The target is a DUF4830 domain-containing protein from Bacillaceae.

Target sequence: MRRLIIGWSLVLILLGSCSSPEISEEHLRYLNDNGWTVSRVLEKEPFSLPDNEELLNELREQGLNPDELVKQETLYIQVVLLKERCEGKLKGVIYSNQDNDIVGAQIVIEAVSPGVSKLVDTTTYMSRCKVLIKRD

Starting minibinder sequence: NSEKDKLKKFKVYYKYKVEDDNGNSIIKLGHIVVELPEKDYKIIRALVLEELKKKYKKVEIIYLYIKEIKN

All structures and outcomes here are computed predictions, with no experimental check.

## Variant 1: Y65R

Binder Tyr65, on strand 3, rests against target Glu58, Gln62 and Val116 and hydrogen-bonds to Gln62. Does predicted binding rise after Y65R?

Result: Yes, it rises, and this becomes the parent sequence. Arg65 keeps the Val116 contact and forms salt bridges with target Glu58 and Glu61, while binder Tyr63 takes over the Gln62 hydrogen bond. Positive charge probably suits this acidic helix.

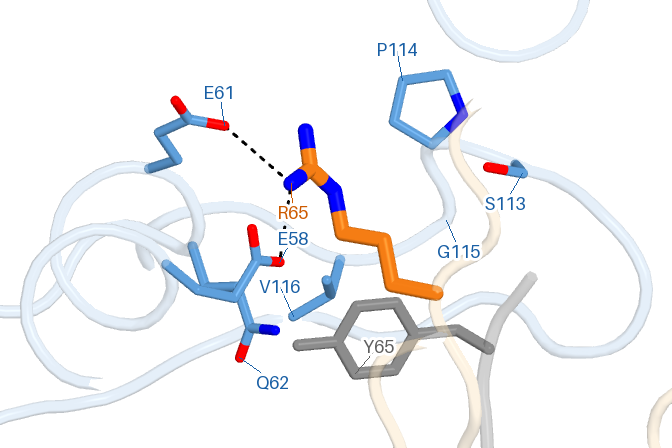
Y65R (old side chain gray, new orange) with target residues in blue, including Glu58, Glu61, Gln62 and Val116. Only one of the repeated predictions is pictured each time, with dashes for its possible hydrogen bonds; only those that persist from model to model count as bonds in the text.

## Variant 2: Y13K

Binder Tyr13, on strand 1, lies against target Glu54, Leu55 and Glu58 and hydrogen-bonds to Glu54. Is the Y13K variant expected to bind worse?

Result: Yes, far worse, and the binder can no longer be placed reliably. Despite the nearby glutamates, positive charge seems a poor substitute for the ring.

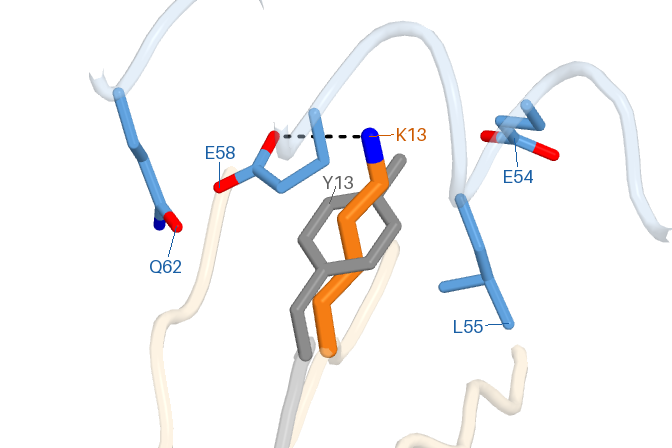
Y13K with target Glu54, Leu55, Glu58 and Gln62.

## Variant 3: Y13W and I27M

Binder Tyr13 meets the target helix, while binder Ile27, on strand 2, touches target Glu45, Phe47 and Ile77 and pairs its backbone with Pro46 and Ser48. Do Y13W and I27M strengthen predicted binding?

Result: No, it gets far weaker, and no dependable arrangement emerges. Tryptophan may be too bulky, but either replacement could be responsible.

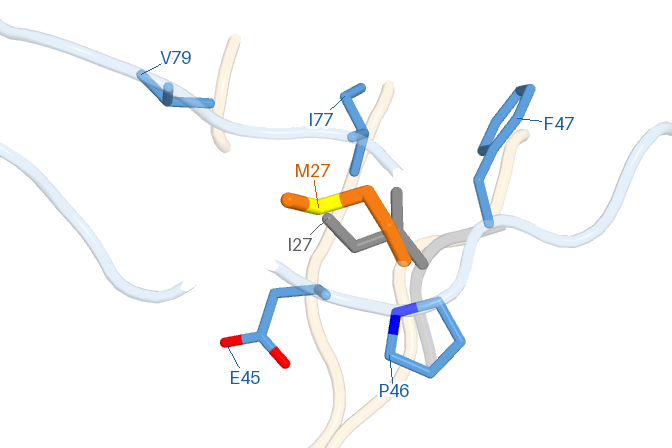
I27M with target Glu45, Phe47, Ile77 and Val79.

## Variant 4: I27L and L29I

On binder strand 2, Ile27 sits against target Glu45, Phe47 and Ile77, and Leu29 against target Leu55 and Leu59. Up, down or flat: where do I27L and L29I take predicted binding?

Result: Down, sharply. Both positions keep their partners, and Ile29 adds target Pro50, but binder Lys15 and Tyr63 lose their packing against target Phe47 and Gln62, respectively. Altered branching may disturb the fit, though the contacts hardly explain so large a drop.

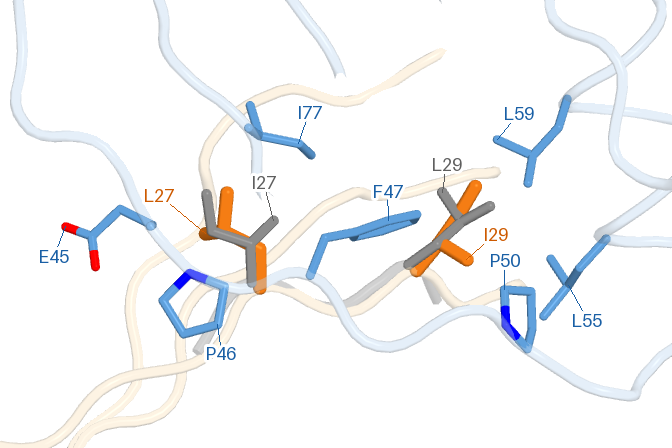
I27L and L29I with target Phe47, Pro50, Leu55, Leu59 and Ile77.

## Variant 5: I26L and Y41W

Binder Ile26, on strand 2, touches target Pro46 and Ser48, and Tyr41, on the binder helix, touches target Ala111. Does modelled binding rise after I26L and Y41W?

Result: No, it falls. Leu26 adds target Phe47 and Trp41 adds target Val112, while binder Lys15 loses Phe47. That loss may matter, but the replacements' effects cannot be separated.

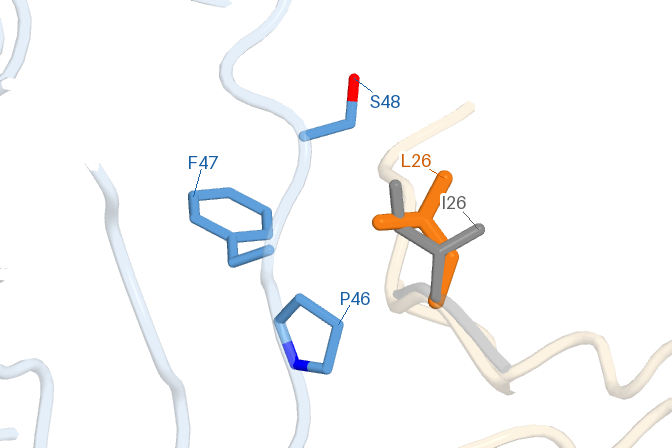
I26L with target Pro46, Phe47 and Ser48.

## Variant 6: I27Y

Binder Ile27 covers target Glu45, Phe47 and Ile77. Is the I27Y variant predicted to bind worse?

Result: No, better, and it becomes the parent sequence. Tyr27 keeps those partners and the backbone pairing, although binder Lys17 and Ser25 lose their polar bonds to target Glu45. The larger ring plausibly fills this partly hydrophobic patch better.

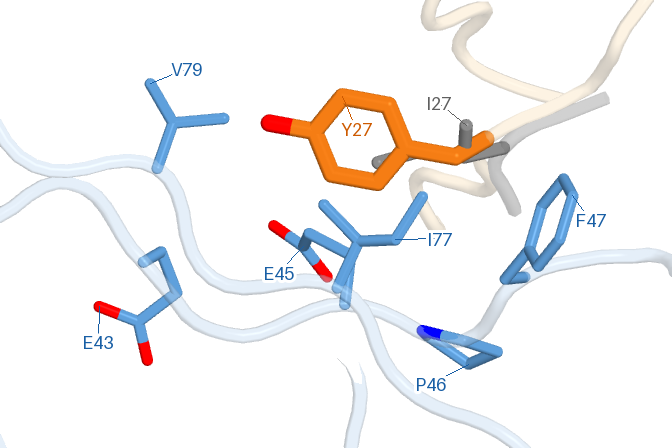
I27Y with target Glu45, Phe47, Ile77 and Val79.

## Variant 7: K15E

Binder Lys15, on strand 1, leans on target Phe47 and hydrogen-bonds to Tyr95. Does K15E strengthen computed binding?

Result: No, it gets much weaker, and the binder's placement becomes uncertain. A carboxylate is probably unwelcome beside hydrophobic residues on an already acidic face.

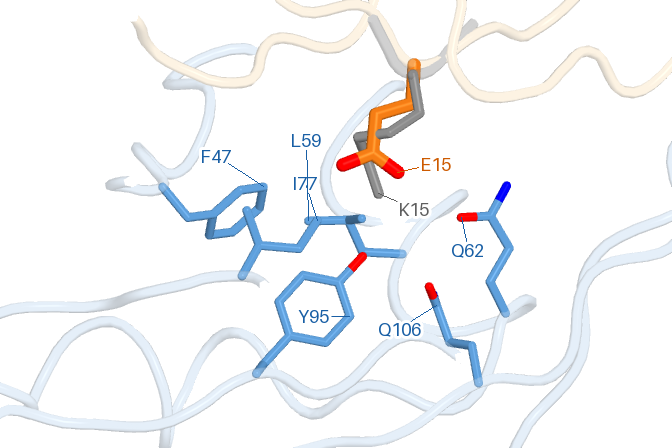
K15E with target Phe47, Leu59, Ile77 and Tyr95.

## Variant 8: K54S

Lys54, on the binder helix, makes no lasting contact with the target. Is predicted binding up, down or flat with K54S?

Result: Flat, so the parent sequence stays. Ser54 finds no steady partner either, which likely explains the indifference.

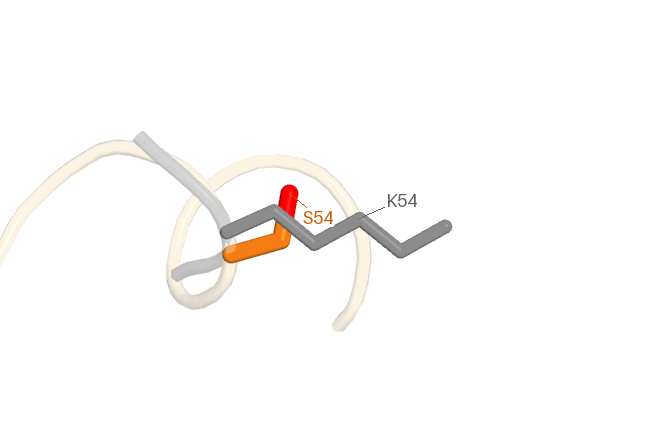
K54S, with no target residue near enough to show.

## Variant 9: K39Q

Lys39, in a binder loop, only grazes target Ser113, Arg135 and Asp136. Does predicted binding rise after K39Q?

Result: No, it stays flat, and the replacement is dropped. Gln39 still brushes Ser113 and Arg135, suggesting a peripheral position that contributes little.

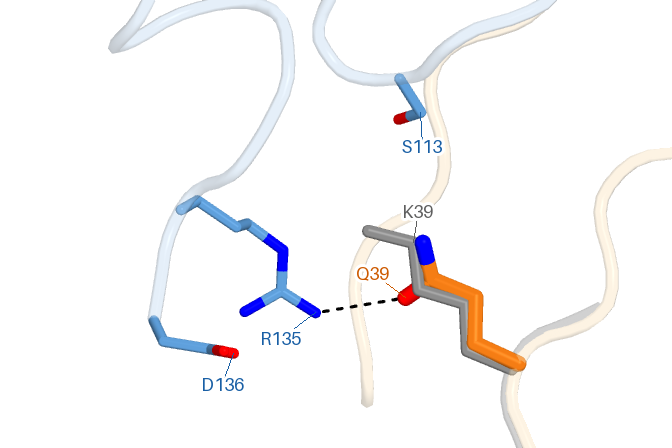
K39Q with target Ser113, Arg135 and Asp136.

## Variant 10: K15L and R65I

Binder Lys15 contacts target Phe47 and Tyr95, while binder Arg65 bridges to target Glu58 and Glu61 and touches Pro114. Is a variant with K15L and R65I expected to bind worse?

Result: No, better, and both replacements enter the parent sequence. Leu15 nestles against target Phe47 and Ile77, and Ile65 against target Glu58, Gln62 and Val116. Added hydrophobic packing apparently outweighs the lost polar bonds, though this variant alone cannot assign the credit.

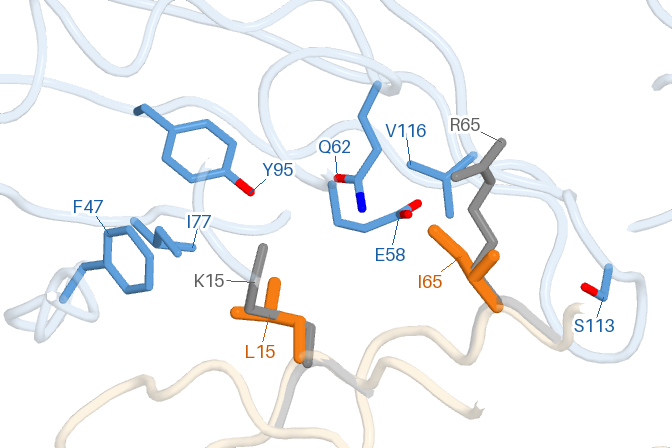
K15L and R65I with target Phe47, Glu58, Gln62, Ile77 and Val116.

## Variant 11: I66L

Binder Ile66, on strand 3, touches target Ser113 and makes a backbone hydrogen bond to it. Does I66L strengthen modelled binding?

Result: No, it stays about the same, and Ile66 is retained. Leu66 merely skims Ser113, without the hydrogen bond, so that interaction seems dispensable.

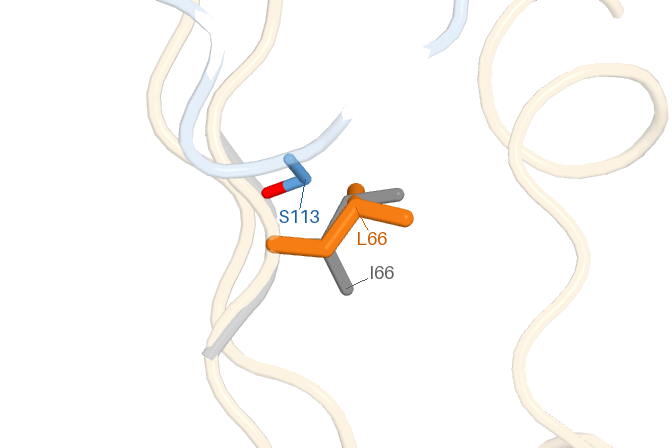
I66L with target Ser113.

## Variant 12: I65R

Binder Ile65 lies against target Glu58, Gln62 and Val116. Up, down or flat: how does predicted binding respond when I65R restores arginine?

Result: Flat, and Ile65 stays. Arg65 forms a salt bridge with target Glu58 and touches Pro114. Since either residue serves here, the gain in variant 10 probably comes mainly from K15L.

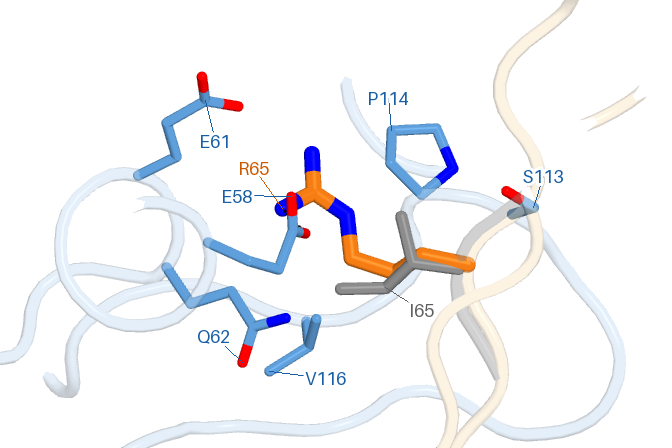
I65R with target Glu58, Gln62, Pro114 and Val116.

## Variant 13: L29M and I66Y

Binder Leu29 now contacts target Pro50, Leu55 and Leu59, and binder Ile66 meets target Ser113. Does computed binding rise after L29M and I66Y?

Result: No, it stays flat, and neither is kept. Met29 holds the same partners and adds target Phe47, while Tyr66 preserves the Ser113 interactions. Both seem tolerated, though opposing effects could cancel.

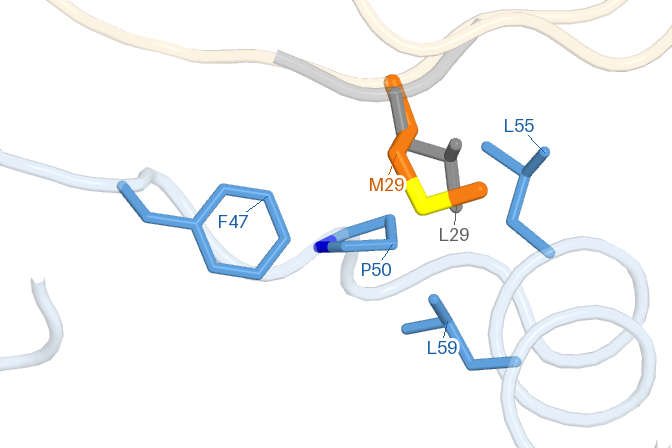
L29M with target Phe47, Pro50, Leu55 and Leu59.

## Variant 14: L64Q

Binder Leu64, on strand 3, has only glancing contact with target Val112 and Ser113. Is the L64Q variant predicted to bind worse?

Result: No, about equally, and the parent sequence stands. Gln64 grazes the same residues and target Pro114, probably too lightly for its polarity to matter.

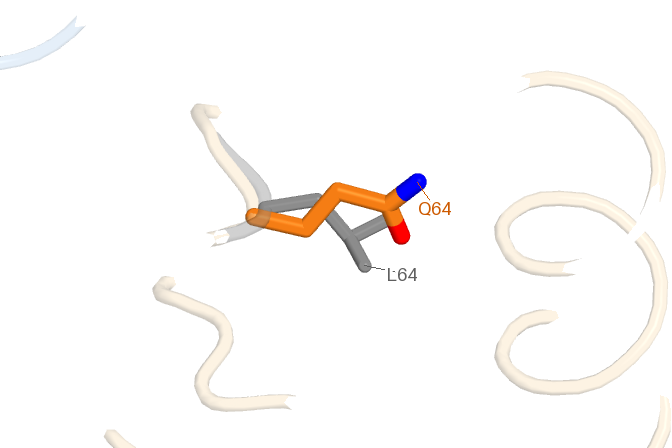
L64Q, with no target residue close enough to draw.

## Variant 15: Y27K and I65R

Binder Tyr27 now covers target Glu45, Phe47, Ile77 and Val79, and binder Ile65 meets target Glu58, Gln62 and Val116. Do Y27K and I65R strengthen predicted binding?

Result: No, it gets weaker. Lys27 gains a salt bridge to Glu45 but loses Phe47 and Val79, while Arg65 bridges to target Glu58 and Glu61. Because I65R alone is neutral, losing the ring at position 27 is the likely cause.

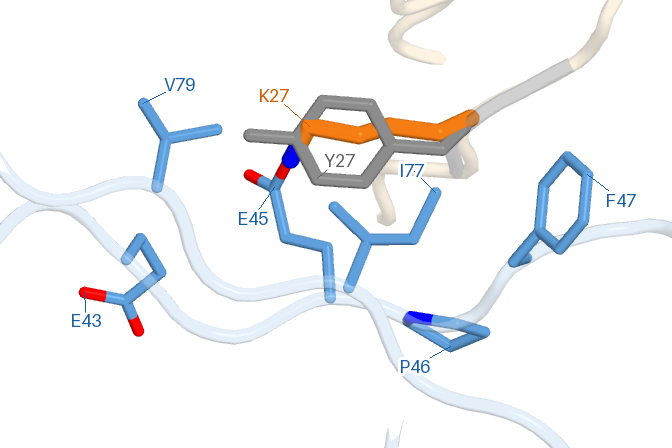
Y27K with target Glu45, Phe47, Ile77 and Val79.

## Variant 16: K28R

Binder Lys28, on strand 2, lightly brushes target Phe47 and Ser48. Is modelled binding up, down or flat with K28R?

Result: Flat, so Lys28 remains. Arg28 has the same charge and the same faint contacts, which presumably leaves the interface undisturbed.

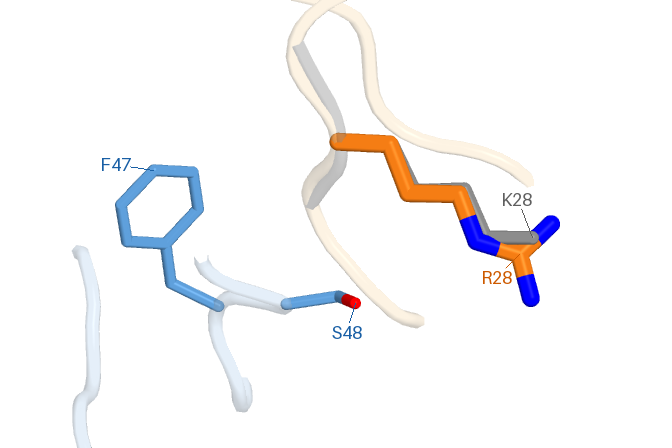
K28R with target Phe47 and Ser48.

## Variant 17: L64I

Binder Leu64 just reaches target Val112 and Ser113. Does predicted binding rise after L64I?

Result: No, it stays flat, and Leu64 is kept. Ile64 grazes only Ser113, again suggesting that this side chain adds little to the interface.

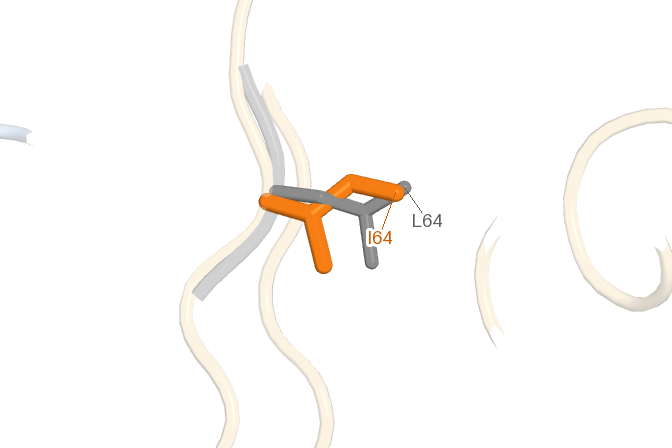
L64I, with no target residue near enough to appear.

## The final design

The best design is variant 10, which carries K15L, I27Y and Y65I relative to the start. It is predicted to bind far better than the starting design, and its interface is modelled with confidence.

Final sequence: NSEKDKLKKFKVYYLYKVEDDNGNSIYKLGHIVVELPEKDYKIIRALVLEELKKKYKKVEIIYLIIKEIKN

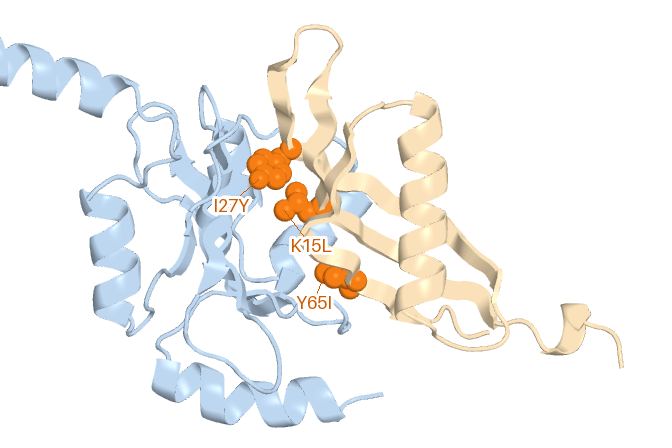
The final complex, with the target pale blue, the binder pale orange and side chains that differ from the start as orange spheres.

## What the target wants

The predictions favor a binder whose strand 2 pairs with the backbone of target Pro46 and Ser48, and whose side chains cover the neighboring hydrophobic surface. That means leucine at binder position 15 and tyrosine at 27, both over target Phe47 and Ile77, with leucine or perhaps methionine at 29 against target Leu55 and Leu59.

Along the acidic target helix, they favor keeping binder Tyr13, with binder Tyr63 bonded to target Gln62 and binder Lys11 and Lys67 supplying salt bridges. Binder position 65 accepts isoleucine or arginine, while the replacements tried at 28, 39, 54, 64 and 66 make little difference.

The predictions disfavor lysine at binder position 13, glutamate at 15 and probably lysine at 27, as well as the pairs Y13W with I27M, I27L with L29I, and I26L with Y41W. Although the target face is rich in glutamates, well-fitted packing appears to matter more than added positive charge at its center.